The target is a DUF4158 domain-containing protein from Thermomonas.

Target sequence: MLAVKRKQMAAIGEVQLRNNLADFLGRHVDGLSSLPLDRLDAELDAIIAYCRKAGLKSQRAVASYALACSLFGNQRVAGDPSIIGVLADRSSSQLDRALLIEMWTAAAYGDYRRTQGG

Starting binder sequence: MSEEEELKELKRFVKEELEKAENQFSKRDAKKILIRAFRRTARFLEKYPDSEEVYEIISLLLEAFKRVI

Structure prediction before any mutation:
């Protein structure tokens, strides 16, 4: 899970969105590759559509949002005040948005690890 | 430079940036300061991906960021 940090997220920004998003998430989210293909495609289409509506345009920004959703659930990500604020600020660059989403994911992962230790 | 020394430096830098951001009258200027701190923290995490202490730093920055967005 830590291996999906900034280095791998930056590499995603250089590849085609949908084809490589499915491959990327399959490598980093356990169980995703076992979903029926039509269910996976529907989930990816929904995430991409929401990202486009929210102004996430670069492949890296979309991939970072999709990863967060796949790890922690669409409701938690979309409802988080930091994420909402990042998406509402249309003056922020795509790179800054990706950075902030990636940092949110890192913090959420850290919280997850602490609760799993119990 | 060791990870421990770089972490101490990061903690000092982030503390200073948090204080600077809190003293801004402009939310836009405070946000820019916090993004600068996020970038430095992200570089540390890239270099030391197993650091447990960096996650607390990220959480502190996110708390401050909520207040300026």
């Amino acid at each position: 899970m830590l291996a999906v940090k900034r280095k791998q997220m930056a590499a995603i920004g250089e590849v085609q969105l949908r084809n490589n998003l499915a491959d990327f998430l399959g490598r980093h989210v356990d169980g995703l590759s076992s979903l029926p293909l039509d269910r996976l495609d529907a989930e990816l289409d929904a995430i991409i559509a929401y990202c486009r509506k929210a102004g996430l345009k670069s492949q890296r920004a979309v991939a970072s949002y999709a990863l967060a959703c796949s790890l922690f659930g669409n409701q938690r990500v979309a409802g988080d005040p930091s994420i909402i604020g990042v998406l509402a600020d249309r003056s922020s660059s795509q790179l800054d948005r990706a950075l902030l989403i990636e940092m949110w994911t890192a913090a959420a992962y850290g919280d997850y690890r602490r609760t799993q230790g119990g | 430079m060791s990870e421990e020394e770089e972490l101490k430096e990061l903690k000092r830098f982030v503390k200073e940036e948090l204080e600077k951001a809190e003293n801004q009258f402009s939310k836009r200027d405070a946000k820019k300061i916090l993004i600068r701190a996020f970038r430095r923290t992200a570089r540390f995490l890239e270099k030391y991906p197993d650091s447990e202490e960096v996650y607390e730093i990220i959480s502190l920055l996110l708390e401050a960021f909520k207040r300026v967005i």

Every structure here is computed, and every statement about binding is a prediction drawn from those structures rather than a measurement.

In the starting binder, the first parent, I35 on helix 2 rests against target D96, and F65 on helix 3 against target V86 and L100. What follows from the substitutions I35T and F65I?

Prediction: The modelled interaction gets much weaker, and the parent is kept. The variant cannot be placed reliably on the target, so its contacts are unknown. Both substitutions remove nonpolar surface, which may leave too little to cover this patch.

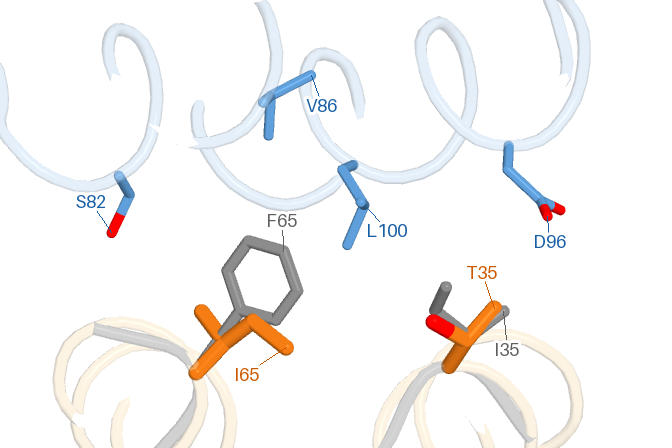
F65I and I35T overlaid on the parent's pose near target V86, D96 and L100, with old side chains gray, new ones orange and target residues blue. Throughout, dashed lines are the polar contacts of just the one model drawn; the text goes by what most predictions agree on, which may be fewer bonds.

Binder A42 on helix 2 lies against target M103, while S59 on helix 3 only grazes target A107. How does a variant with A42K and S59N compare?

Prediction: It is expected to be a stronger binder and becomes the parent. K42 reaches along target L99 and M103 to form a salt bridge with E102, despite the positive R60 nearby. N59 makes only light contact with target A107 and D111. Lysine's nonpolar stem and charged tip plausibly suit this site, though neither substitution is tested alone.

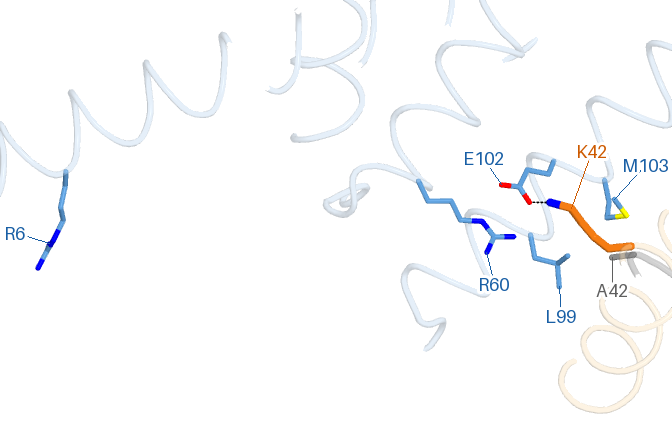
A42K among target R60, L99, E102 and M103.

Binder I35 touches target D96, and L62 on helix 3 brushes target S82, M103, W104 and A107. What happens when I35K and L62E put charges at both positions?

Prediction: The predicted loss is large, and the parent stays. K35 forms a salt bridge with target D96 and touches L100, while E62 hydrogen bonds to target S82 and lies against W104 and A107. These contacts look favorable, but they may not repay the cost of drawing charged groups out of water into partly nonpolar surroundings.

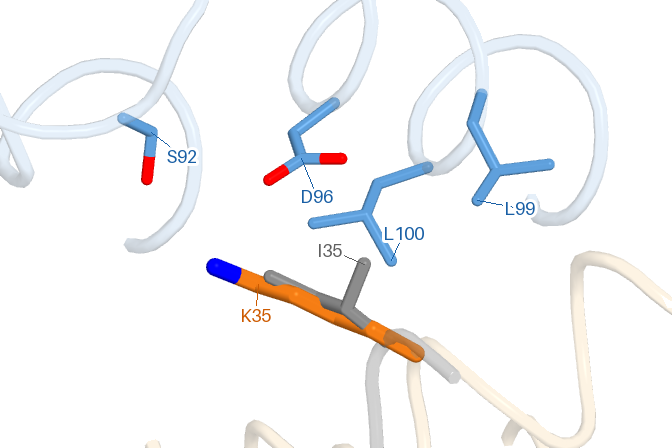
I35K beside target S92, D96, L99 and L100.

The binder's terminal residue, I69, sits in a loop against target G85. What is the effect of I69R?

Prediction: This substitution is predicted to impair binding and is dropped. R69 scarcely reaches target G85, although binder L62 now settles against target W104. Glycine has no side chain to pair with a charge, so a nonpolar residue probably covers this spot better.

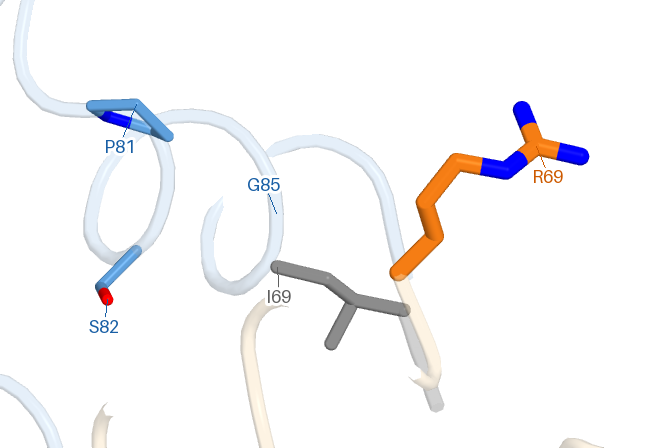
I69R near target P81, S82 and G85.

On helix 2, binder K31 forms a salt bridge with target D89, and I35 meets target D96. How do K31N and I35V affect the complex?

Prediction: The variant is expected to be a much weaker binder and is set aside. No dependable arrangement of the complex emerges. Asparagine lacks lysine's charge and valine is shorter than isoleucine, so either change could loosen this end of the helix from the target.

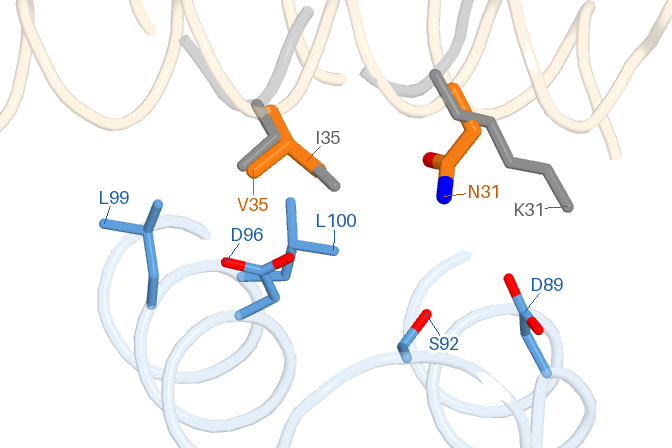
I35V and K31N with target D89, D96 and L100.

Binder R28 on helix 2 skims target S91, and L62 lightly touches target S82, M103, W104 and A107. What do R28E and L62P do?

Prediction: They are predicted to impair binding severely, and neither is kept. E28 has no lasting target contact, and P62 rests on target A107. Helix 2 gains some contacts, but binder F38 leaves target L100 and binder R39 loses its salt bridge to target D96. Proline cannot donate a backbone hydrogen bond and may distort helix 3, disturbing its neighbor.

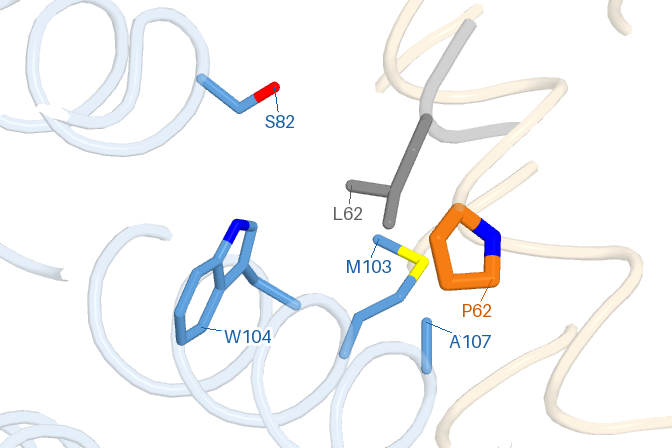
L62P among target S82, M103, W104 and A107.

Binder K42 pairs with target E102 and lies along L99 and M103, while binder I58 on helix 3 also touches that methionine. What comes of K42H with I58Q?

Prediction: The modelled interaction becomes far weaker, so the parent remains. The variant's placement is too uncertain to assign contacts. A shorter, mostly neutral histidine and a polar glutamine may together make a poor cover for target M103.

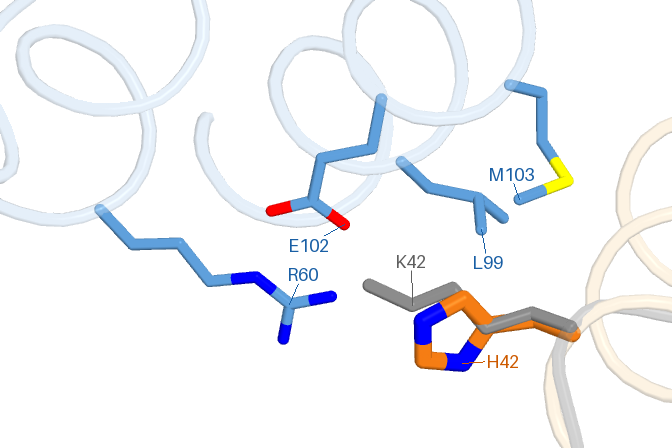
K42H overlaid on the parent's pose near target R60, L99, E102 and M103.

On helix 3, binder E52 forms a salt bridge with target R113, and L62 sits loosely by target S82, M103, W104 and A107. How does the binder fare with E52M and L62Y?

Prediction: A large predicted loss leaves the parent in place. M52 gives up the salt bridge and only brushes target R113. Y62 presses against target S82, M103 and W104 and hydrogen bonds to the backbone of L100. The missing charge pair or crowding by the ring could be responsible.

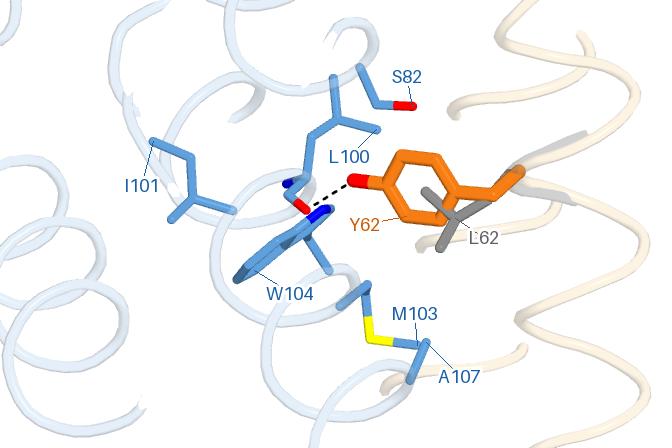
L62Y with target S82, L100, M103 and W104.

Binder K66 on helix 3 just reaches target S82. What changes with K66R?

Prediction: The modelled interaction gets stronger, and this variant becomes the parent. R66 forms a hydrogen bond to target S82. Because the charge is unchanged and the substitution stands alone, the gain likely reflects arginine's longer reach and its broad array of hydrogen bond donors.

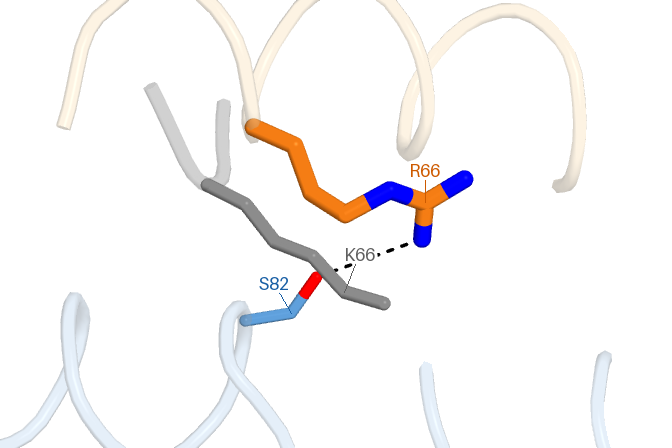
K66R beside target S82.

Binder K42 lies along target L99 and M103, attracted by target E102 and close to the like charge of R60. What if K42E reverses its charge?

Prediction: The result is expected to be a weaker binder, so lysine stays. E42 keeps the contacts with target L99 and M103 and forms a salt bridge with R60, but now sits near the negative E102. Each residue meets both attraction and repulsion here, and the balance seems less favorable for a negative side chain.

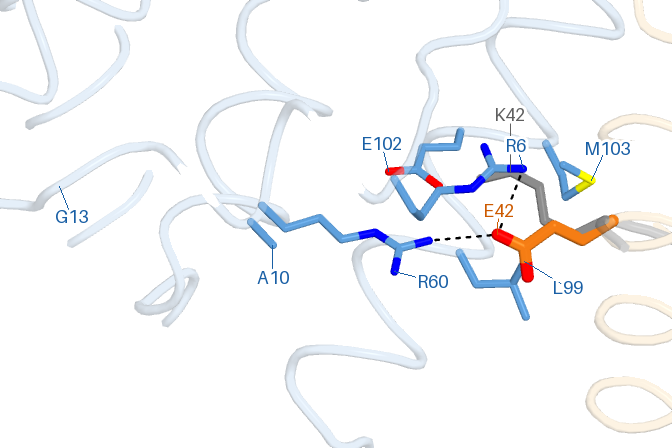
K42E among target R60, L99, E102 and M103.

On helix 3, binder Y55 covers target A106 and G110, and L62 now rests against target W104. Where do Y55N and L62M lead?

Prediction: Modelled binding is about the same, and the parent is retained. N55 touches target A107 and G110 and hydrogen bonds to D111, while M62 keeps the contact with target W104. Binder T41 also meets target M103. The new polar contact may offset the loss of the ring, with methionine standing in for leucine.

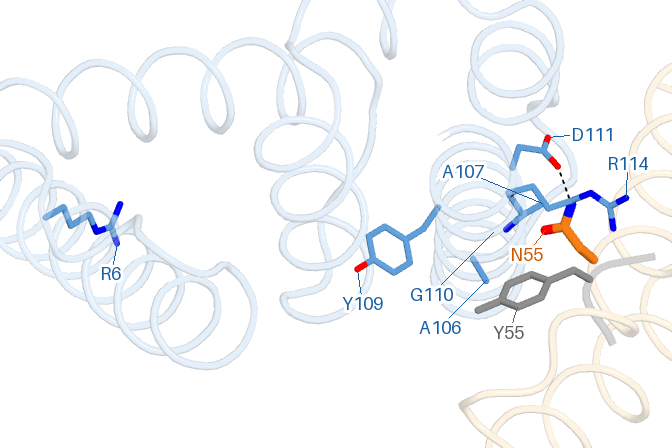
Y55N near target A106, A107, G110 and D111.

Binder Y55 lies over target A106 and G110, and I69 touches target S82 and G85. What is expected from Y55S and I69L?

Prediction: Predicted binding hardly changes, and neither substitution is carried forward. The binder shifts, placing S55 against target A107 and L69 against target G85 and D89. Binder E52 gains contact with target R114 and binder R66 with target P81, while binder R39 leaves target L99. These exchanges may roughly cancel.

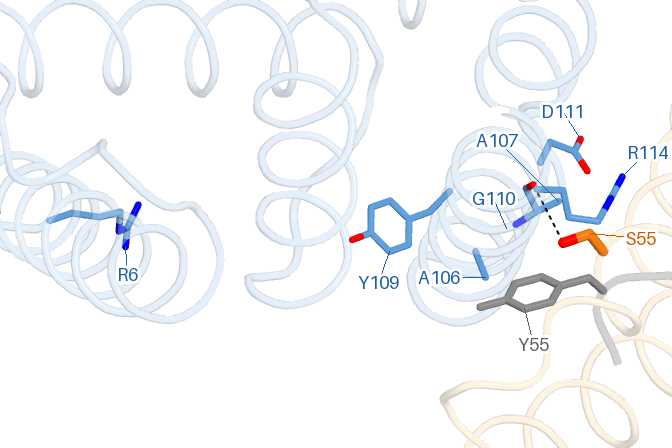
Y55S near target A106, A107 and G110.

Binder D50 lies in the loop between helices 2 and 3, without a persistent target contact. Does D50Q alter the interaction?

Prediction: The modelled interaction is essentially unchanged, and the parent stays. Q50 also finds no regular partner, which probably explains why removing the charge matters little. Binder R39 loses contact with target L99 at no evident cost.

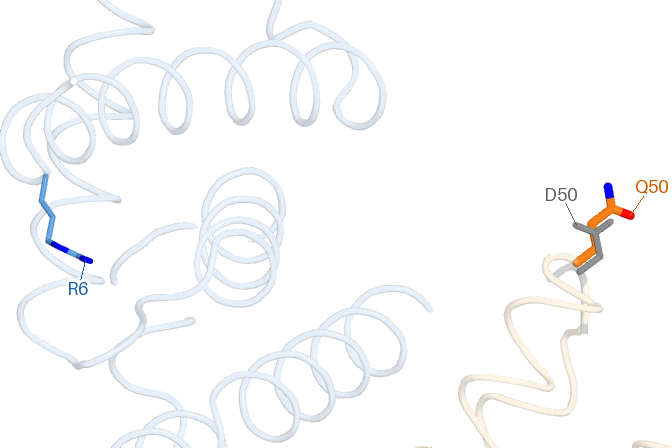
D50Q shown with target R6.

Binder L45 on helix 2 grazes target M103 and A106, while I58 rests against target M103 and A107. How do L45Y and I58V compare with the parent?

Prediction: The pair is predicted to impair binding and is discarded. Y45 lies against target A106, and V58 still touches target M103 and A107. The contacts do not explain the loss, although valine may fill its space less fully or tyrosine may fit awkwardly.

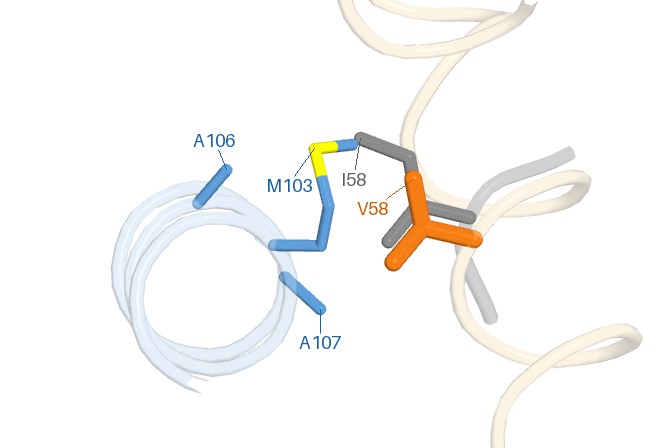
I58V beside target M103, A106 and A107.

Binder L45 makes only glancing contact with target M103 and A106, and its helix neighbor E46 has no consistent target partner. What results from L45V and E46N?

Prediction: The variant is expected to bind much more weakly and is not kept. V45 retains the same light contacts and N46 makes no stable ones, so the interface offers no clear explanation. Valine and asparagine both favor helices less than the residues they replace, which could unsettle helix 2.

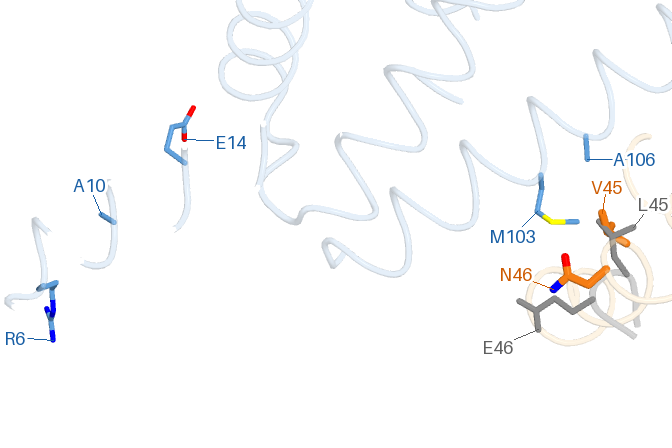
L45V and E46N with target R6, M103 and A106.

Binder Y55 meets target A106 and G110, and F65 meets target V86 and L100. What happens when Y55N is combined with F65H?

Prediction: The combination is predicted to improve binding and becomes the parent. N55 lies against target A107 and G110, hydrogen bonding to D111 and the backbone of A107. H65 keeps target L100 but leaves V86. Elsewhere, binder K31 gains a hydrogen bond to target S91, and binder T41 and R66 reach target M103 and P81, respectively. Since Y55N brings no predicted gain alongside L62M, the benefit may come from histidine or from how the pair seats the helix.

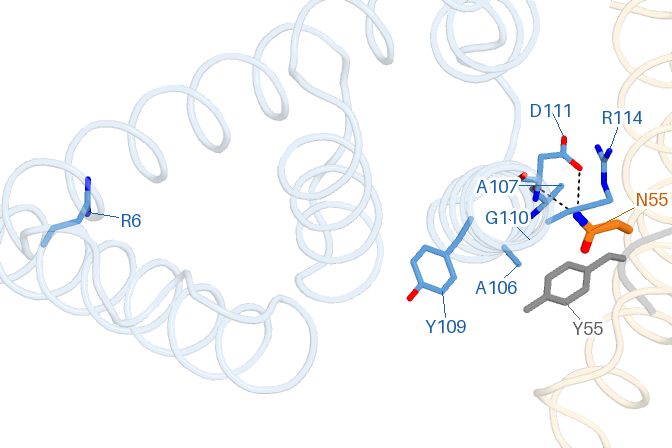
Y55N with target A107, G110 and D111.

Binder T41 on helix 2 touches target M103, and H65 touches target L100. What is the effect of T41F and H65Y?

Prediction: The modelled interaction weakens greatly, and the parent is kept. F41 still meets target M103, as binder L45 now does, and Y65 touches target V86 and L100. However, binder N55 loses its hydrogen bond to the target A107 backbone. The added bulk may prevent the helices from seating as before.

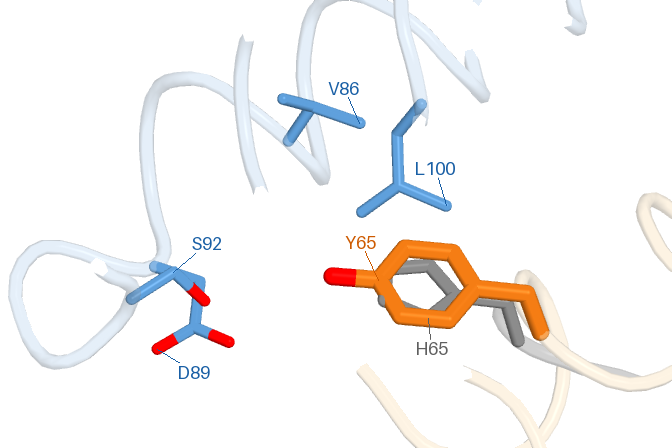
H65Y among target V86, D89, S92 and L100.

Binder L62 leans on target W104, and H65 on target L100. How does a variant with L62T and H65F fare?

Prediction: It shows a large predicted loss and is dropped. T62 leaves target W104 and only skims S82, while F65 stays against target L100. The hydrogen bonds from binder K31 to target S91 and from binder N55 to the target A107 backbone disappear, as does binder I35's contact with target L100. Earlier parents accommodate F65, so the small, polar threonine is a plausible cause, though its effect is not isolated.

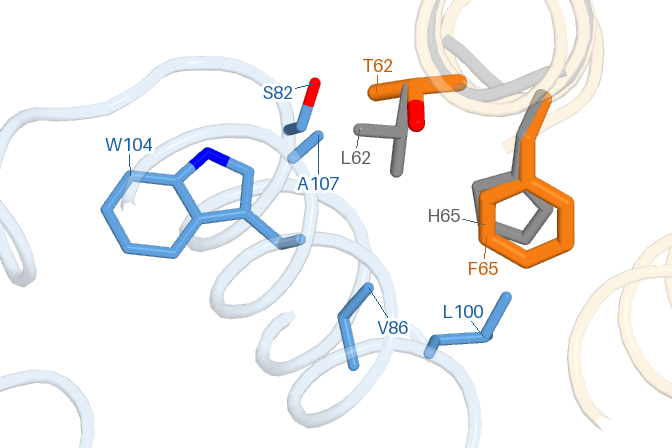
L62T and H65F near target S82, L100 and W104.

Binder K42 runs along target L99 and M103 and pairs with E102 near R60, while binder I69 covers target G85. What do K42S and I69M change?

Prediction: Expected binding stays about level, and the parent is retained. S42 touches only target M103, and M69 keeps target G85. Binder R39 regains target L99, but binder T41 leaves target M103, and the hydrogen bonds to target S91 and the A107 backbone are lost. The salt bridge to target E102 appears dispensable here, perhaps because the repulsion from R60 goes with it.

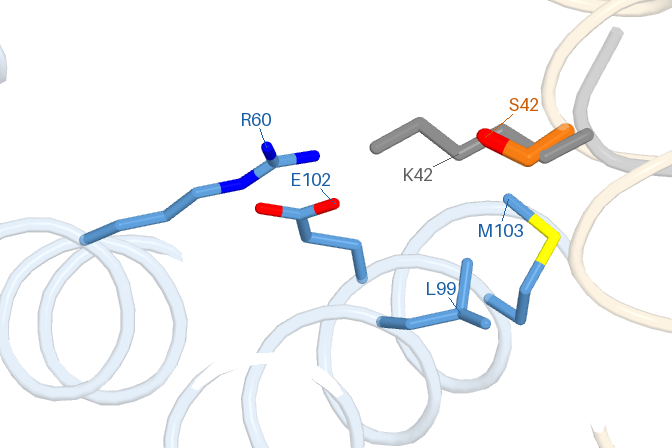
K42S among target R60, L99, E102 and M103.

The best design overall carries A42K, Y55N, S59N, F65H and K66R. It is expected to be a much stronger binder than the starting design, and its interface is modelled with confidence.

Final binder sequence: MSEEEELKELKRFVKEELEKAENQFSKRDAKKILIRAFRRTKRFLEKYPDSEEVNEIINLLLEAHRRVI

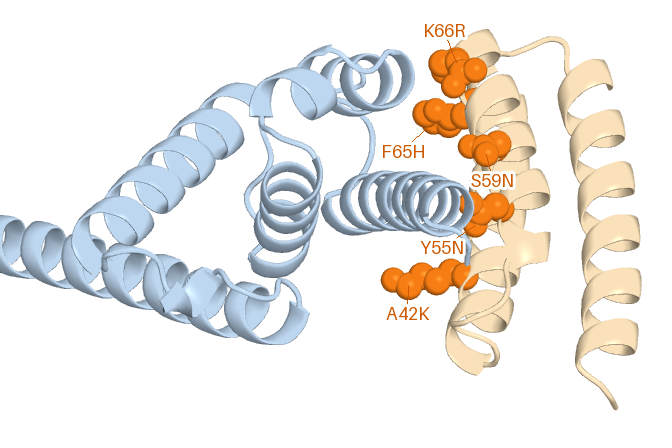
The whole final complex, with the target pale blue, the binder pale orange and side chains that differ from the start as orange spheres.

The predictions favor a binder whose helices cover target L99, L100, M103, W104 and A107 with nonpolar side chains. Binder I35, F38, I58 and L62 supply this surface, with T41 alongside. Position 62 seems to suit a medium nonpolar residue such as leucine or methionine. Position 69, over target G85, accepts isoleucine and, in paired substitutions, leucine or methionine.

Around that center, the favored design places polar groups within reach of specific partners. Binder K31 and R39 pair with target D89 and D96, and binder R66 hydrogen bonds to target S82, with K66R giving the only predicted gain traced to a single substitution. Lysine at 42 is preferred to glutamate, although serine is tolerated alongside I69M. Asparagine at 55, bonding to target A107 and D111, is favored together with histidine at 65 against target L100.

The predictions argue against arginine at 69 and glutamate at 42. With less certainty, because these changes come in pairs, they also discourage shrinking or adding polarity at 35 and 58, placing a charge, proline, threonine or tyrosine at 62, adding bulk at 41 and 65, and removing the charges at 31 and 52. Residues with little target contact, such as L45 and E46, may still need to support their helix. Extra contacts alone are a poor guide, since several variants gain them while the modelled interaction gets weaker.